The starting design is a 63-residue, three-helix minibinder directed at the bacterial type-2 restriction enzyme PaeR7I.

Target: MNGFCRLISELLRANGFTDEHIHIEQKLELPGYFRPTKRWDMVVVFEGRLVAALEFKSMAGSFGNNFNNRAEEAIGTGADMRLALKKGAMGKGAKPWIGWLMLLEDSVESTRTASVKEPHFPVMRDFQQQSIAGRFAVLFRKLVEERYFDSTALLMCTRTAGQTGLYTEPHQDLAMKPFLTSLANHLQQFRRY

Starting design: MEETKISEENIKEIKKLRRKLKSSKDTPENVKEIRKIASKLIDLLMSLPDPQLQQAQYIIDNV

This is the structural model for those sequences.
């Protein structure tokens, strides 16, 4: 996860931000609406305004009901931030870029079709016949569609001690380049100030 | 269809730019130079075919 912080920090520096603005170790708490604070993985503040906030998540091992827990975390984070911003917790008119990136273990368990229980109602069509990885793709697209996040990314890698830094991008719309491009487009607004 | 390996020329340039950024002190007087170097690095990374971007990230992490 530190590698993604470094890459995004270089993008921020390419747009004139410095260590004064870019927070990756300290000062990561932002106010919430339903809770007093949430700690983010990366926070960018410029002249008293929130510019961007990013969450980086990884998921490996057994996937039991862990999808729902991750979905609740992402939805709650997005909704709480959206409402805190609307209520002026970070100043009226603040329009930060909010990103969510996940590195998911690439395994048989994460890529095989996962079963669902439908005792009374069928699951929504886009969740039918999905693997765990497929469910995250559906979730991440919906989070952007509903404007909880400005961009989401789903990356996958195998879990081995000898393997370093290599990931795959199974969905082009949830890849690193679109994620970085979305942030870069947002940052252009601040280069003029 | 197959993964394309990042060229040795691009590897050398990524390492060079990353080392310059790591050695730079992030001060107000250095902001313009840091921005210039970081812009070159980002432009290079975004120009790479998709499989090569992850290789470039690995290089950045290990410089």
């Amino acid at each position: 996860m530190n590698g993604f912080c470094r890459l995004i920090s270089e993008l921020l520096r390419a747009n004139g931000f410095t260590d004064e603005h870019i927070h990756i170790e300290q000062k990561l708490e932002l106010p919430g609406y339903f809770r007093p604070t949430k700690r983010w993985d990366m926070v960018v503040v410029f002249e008293g305004r929130l510019v961007a906030a990013l969450e980086f998540k990884s998921m490996a091992g057994s996937f039991g009901n862990n999808f729902n827990n991750r979905a609740e975390e992402a939805i709650g984070t997005g909704a709480d931030m959206r409402l805190a911003l609307k209520k002026g917790a970070m100043g009226k008119g603040a329009k930060p870029w909010i990103g969510w990136l996940m590195l998911l273990e690439d395994s048989v368990e994460s890529t095989r079709t996962a079963s669902v229980k439908e005792p009374h109602f069928p699951v929504m069509r886009d969740f039918q016949q999905q693997s765990i990885a497929g469910r995250f793709a559906v979730l991440f697209r919906k989070l952007v569609e509903e404007r909880y996040f400005d961009s989401t990314a789903l990356l996958m890698c195998t879990r081995t001690a000898g393997q370093t830094g290599l990931y795959t991008e199974p969905h082009q719309d949830l890849a690193m380049k679109p994620f970085l491009t979305s942030l870069a487009n947002h940052l252009q607004q601040f280069r003029r100030y | 269809m197959e993964e394309t390996k990042i060229s040795e020329e691009n590897i050398k340039e990524i390492k060079k730019l990353r080392r310059k950024l790591k050695s730079s002190k992030d001060t107000p007087e250095n902001v313009k130079e840091i921005r210039k170097i970081a812009s070159k690095l980002i432009d290079l990374l975004m120009s790479l075919p998709d499989p090569q971007l992850q290789q470039a990230q690995y290089i950045i992490d290990n410089v």

Helices 1 and 2 of the binder lie against the target helix bearing E10, R13 and A14. The end of helix 2 and the following loop meet target K177, while helix 3 runs past target Y167, L7 and R6. All structures and effects on binding are computed, not measured. Each mutant is built on the running best, initially this design, and compared with it.

For L48P+D61H, we expect far weaker binding. The backbone of binder L48 hydrogen-bonds to target K177, and binder D61 forms a salt bridge with target R6. The mutant has no reliable pose. Proline may distort the loop and histidine removes the negative charge, but their effects cannot be separated.

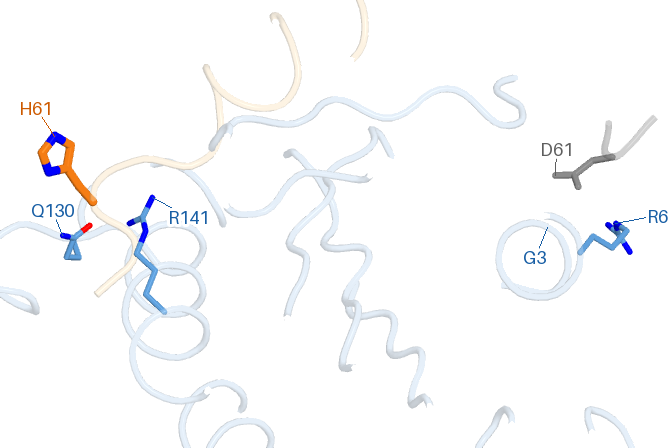
D61H overlaid on the earlier pose near target G3 and R6, with the old side chain gray, the new one orange and target residues blue. In every panel, a dashed line is a polar contact in that particular model; the discussion ignores those that don't recur across predictions.

Bearing R18N+S39I, the binder is predicted to bind much less strongly. Its R18 pairs with target E10, and its S39 hydrogen-bonds to the backbone of target A14. Asparagine cannot form that salt bridge and isoleucine has no hydroxyl, so either change could explain why the model finds no convincing placement.

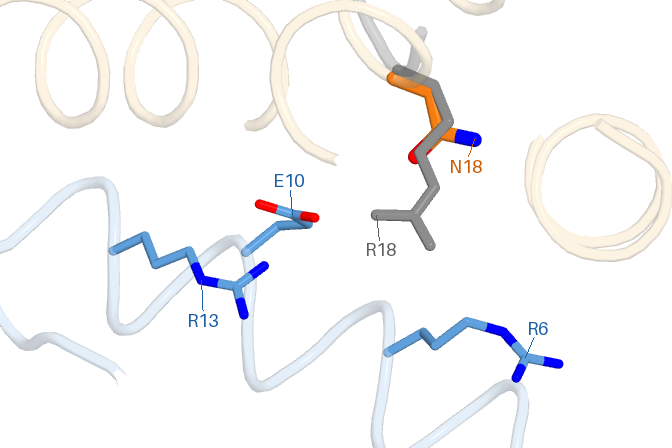
R18N overlaid on the earlier pose beside target R6, E10 and R13.

With R35H, predicted target engagement is greatly reduced. Binder R35 hydrogen-bonds to the backbone of target A14 and lies against A14, N15, G16 and R191. The mutant's position is uncertain, perhaps because histidine lacks the reach to cover this helix end.

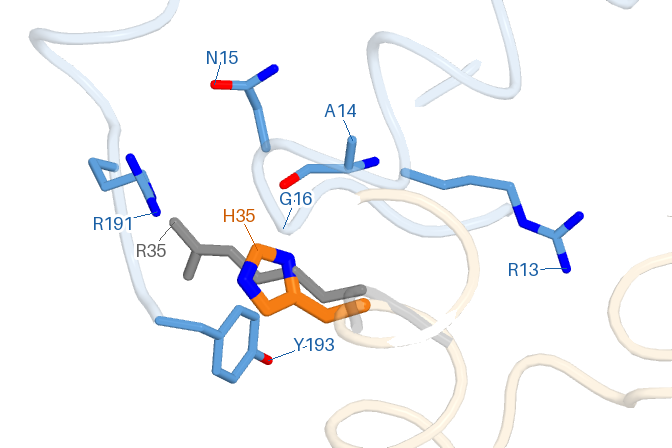
R35H with target A14, N15, G16 and R191.

For I60M+D61N, we expect stronger binding. Binder I60 only grazes target L7, whereas the longer, flexible M60 packs against both R6 and L7. N61 gives up the salt bridge to target R6 and rests on G3, and binder R35 loses contact with target G16. Better packing plausibly outweighs these losses, although neither mutation is tested alone. Both are carried forward.

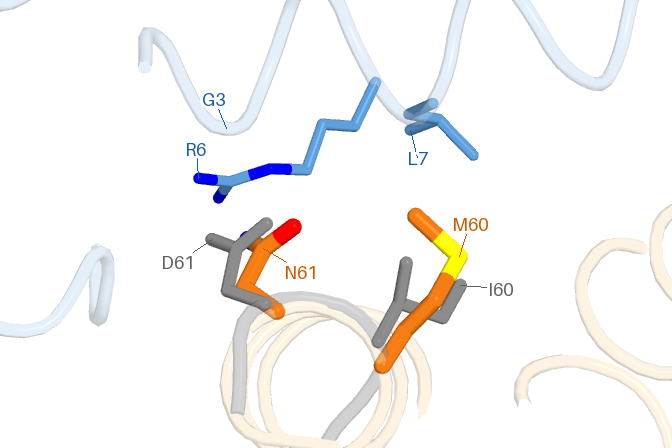
I60M+D61N with target G3, R6 and L7.

Bearing M46Y, the binder is predicted to bind far less strongly. Its M46 packs against target K177 and L180 and hydrogen-bonds to K177 through the backbone. No dependable pose emerges with tyrosine, whose rigid ring may not fit a space that methionine can adapt to.

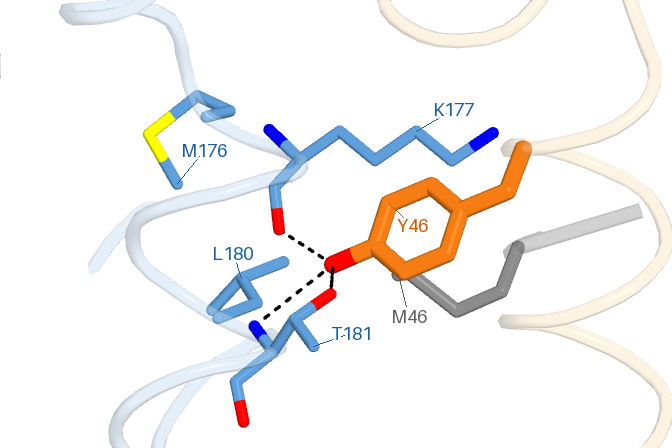
M46Y with target M176, K177, L180 and T181.

With L53F, modelled engagement improves. Binder L53 touches only target K177, while F53 also reaches M176 and L180, suggesting that the ring fills this largely nonpolar patch more completely. Binder N61 also gains a hydrogen bond to the backbone of target G3. L53F joins the running best.

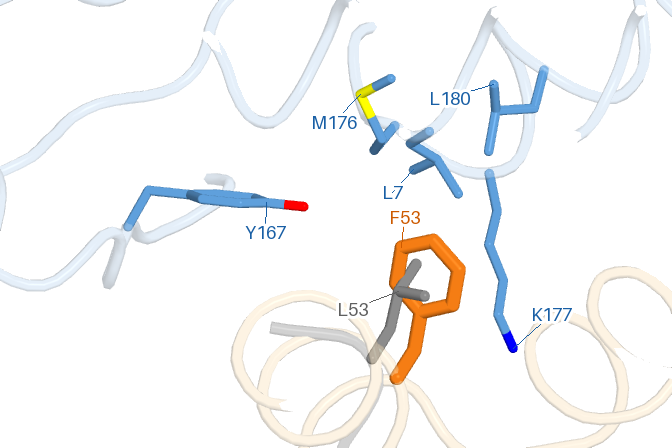
L53F with target M176, K177 and L180.

For R35H on this new background, we again expect far weaker binding. Here a pose is obtained, and binder H35 keeps the hydrogen bond to target A14, but it packs against Y193 instead of A14 and N15. Small gains on binder helix 3 do not compensate. The hydrogen bond alone therefore seems insufficient without arginine's packing.

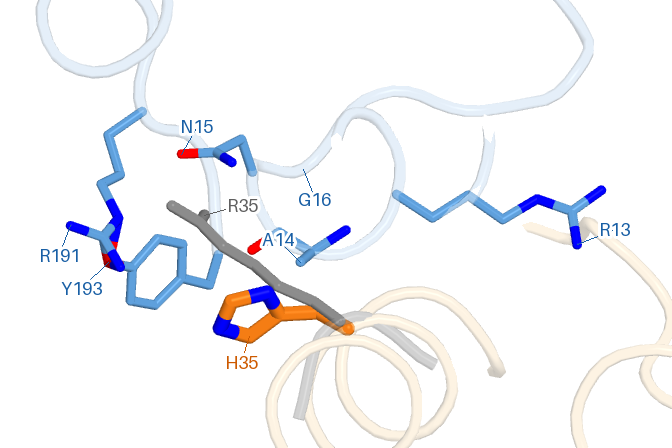
R35H with target A14, N15 and Y193.

Bearing D26S, the binder is predicted to bind more strongly. Its D26 forms a salt bridge with target R13 but also lies close to the negatively charged target D19. S26 stays against target T18 and makes a backbone-to-backbone hydrogen bond with D19. Relief of repulsion probably outweighs the loss of both that salt bridge and another between binder D50 and target K177. D26S is retained.

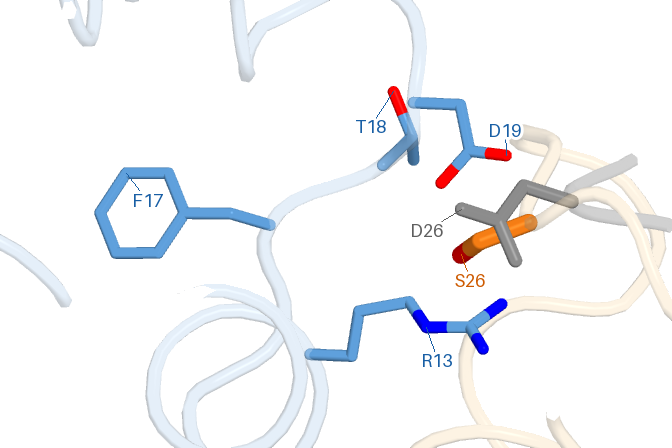
D26S with target R13, T18 and D19.

With D43K, predicted engagement is comparable to the running best's. Neither side chain at binder position 43 makes a lasting contact with the target, which likely explains why the charge reversal is tolerated. The mutation is not kept.

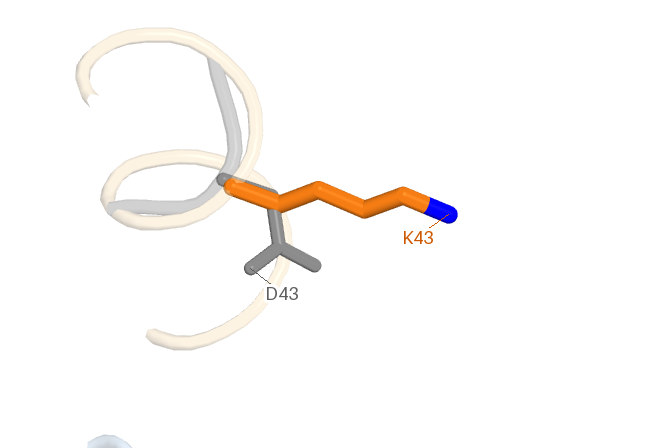
D43K, with no target residue near enough to be drawn.

For R35L, we expect much weaker binding. Leucine cannot supply a side-chain hydrogen bond to target A14 and is shorter than the arginine that spans A14 and N15. The model cannot place this mutant with confidence, consistent with a need for both length and polarity here.

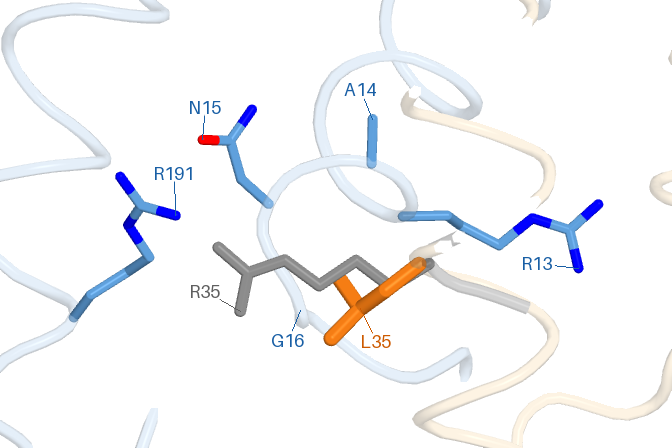
R35L overlaid on the earlier pose beside target A14, N15 and G16.

Bearing D50S, the binder is predicted to bind with about the same strength. Its D50 sits near the like charge of target E169, and S50 replaces that repulsion with a hydrogen bond. The contacts do not explain why this brings no gain, and D50 stays.

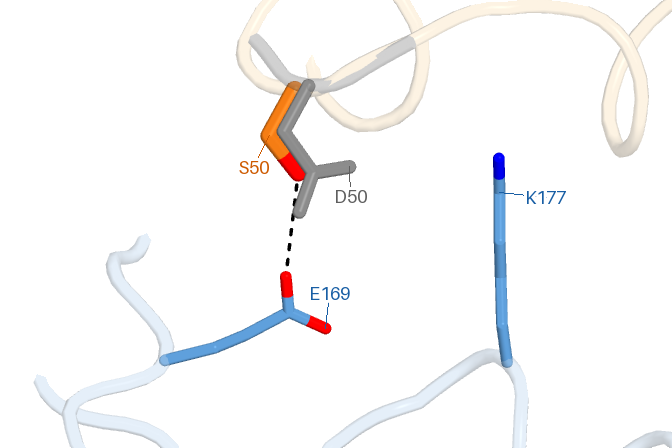
D50S with target E169 and K177.

With L48I, modelled engagement falls sharply, and no trustworthy pose remains. Binder L48 bonds to target K177 through its backbone, which isoleucine could in principle also do. Branching next to the backbone may disfavor the required loop shape, as proline might in the earlier double mutant.

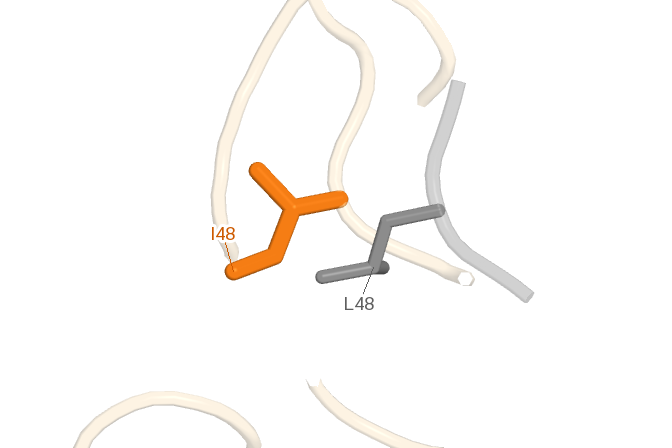
L48I overlaid on the earlier pose, with no target residue near enough to be drawn.

For R35N+I42M, we expect weaker binding. Binder N35 merely brushes the target helix end, losing arginine's hydrogen bond and packing. M42 keeps the contacts of I42 with target E10 and L11 and adds L7 and A14, and the salt bridge from binder D50 to target K177 returns. The other results at position 35 make R35N the likelier cause, but I42M is not assessed alone.

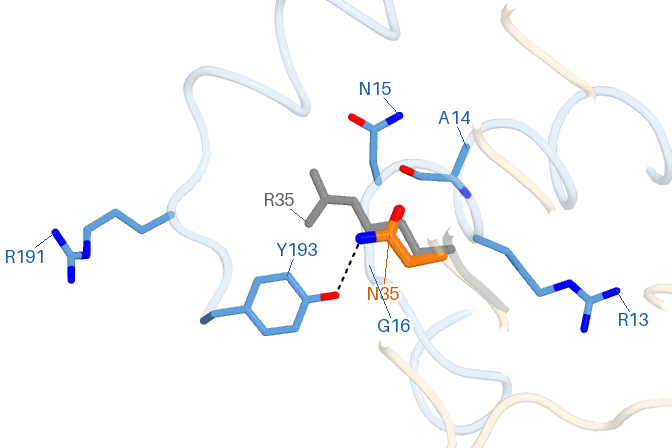
R35N with target R13, A14, N15 and G16.

Bearing I34E+Y58V, the binder is predicted to bind far less strongly. Its I34 packs against target R13, whereas E34 makes no stable contact despite its complementary charge. V58 keeps the contact of Y58 with target G165 but no longer reaches T164. The binder loop at S24 and S26 also loses contacts with target R13, T18 and D19. Lost packing at either mutated site could be responsible.

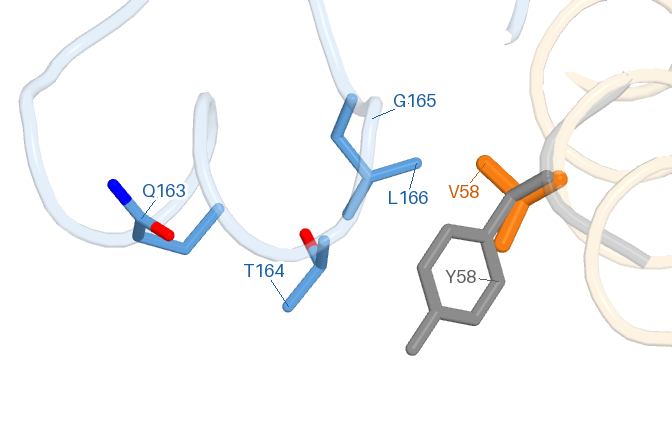
Y58V with target T164 and G165.

With P49L, predicted engagement is greatly reduced, and the pose becomes unreliable. Binder P49 scarcely contacts target K177, so direct interactions do not account for the drop. Proline may instead hold the loop in shape for neighboring L48.

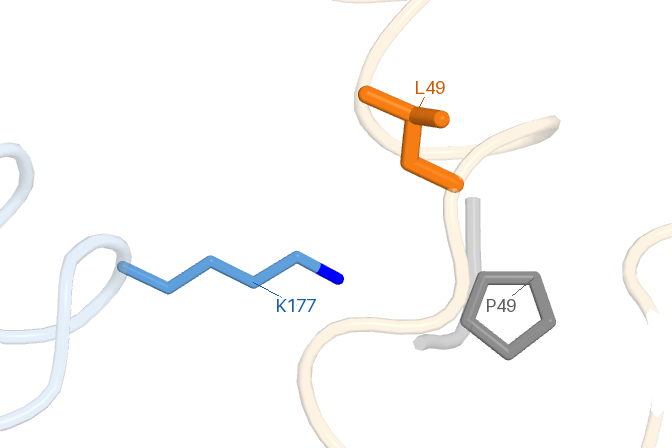
P49L overlaid on the earlier pose beside target K177.

For L21M, we expect weaker binding. Like binder L21, M21 packs against target E10 and R13 and hydrogen-bonds to R13 through its backbone. Elsewhere, binder D50 regains its salt bridge with target K177, while N61 loses its hydrogen bond to target G3. These changes offer no clear explanation.

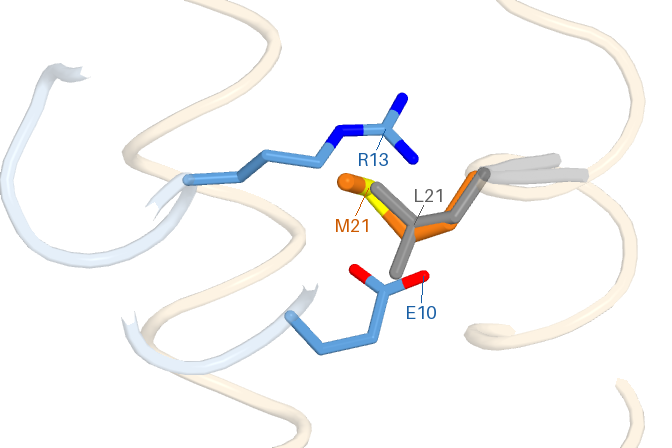
L21M with target E10 and R13.

The best design overall carries D26S+L53F+I60M+D61N. It has a confidently modelled interface and is predicted to bind far more strongly than the starting design.

Final design: MEETKISEENIKEIKKLRRKLKSSKSTPENVKEIRKIASKLIDLLMSLPDPQFQQAQYIMNNV

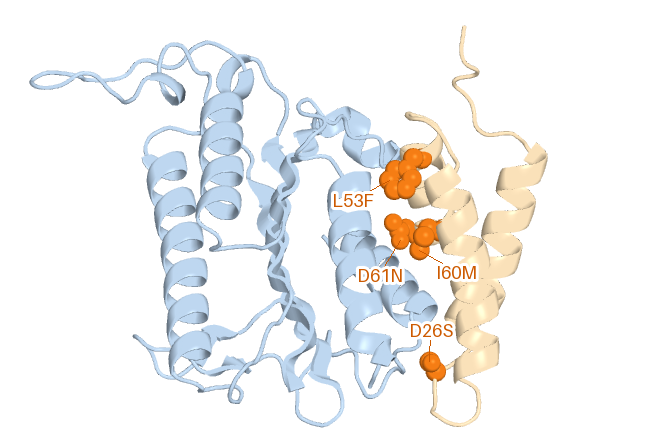
The final complex, with the target pale blue, the binder pale orange and side chains that differ from the start shown as orange spheres.

The predictions favor a binder that covers the target helix from R6 to N15 and the adjacent patch around K177. On that helix, they favor arginine at binder position 35 to bond and pack at A14, where histidine and leucine fare poorly, and leucine over methionine at 21. Binder R18 and S39 supply polar contacts to target E10 and A14, and I34 and I42 supply packing, though none is tested alone. Beside target D19, a neutral serine at binder 26 is preferred to aspartate.

Around target K177, the predictions favor phenylalanine at binder 53, methionine rather than tyrosine at 46, and an unchanged L48 and P49 in the loop. Further along helix 3, binder Q57 and Y58 meet target Y167 and T164, and M60 with N61 is favored as a pair against target G3, R6 and L7. Binder positions 43 and 50 tolerate the changes tried. Overall, the predictions favor close packing and a preserved loop shape over additional salt bridges, and they argue against shortening R35 or placing a negative charge next to target D19.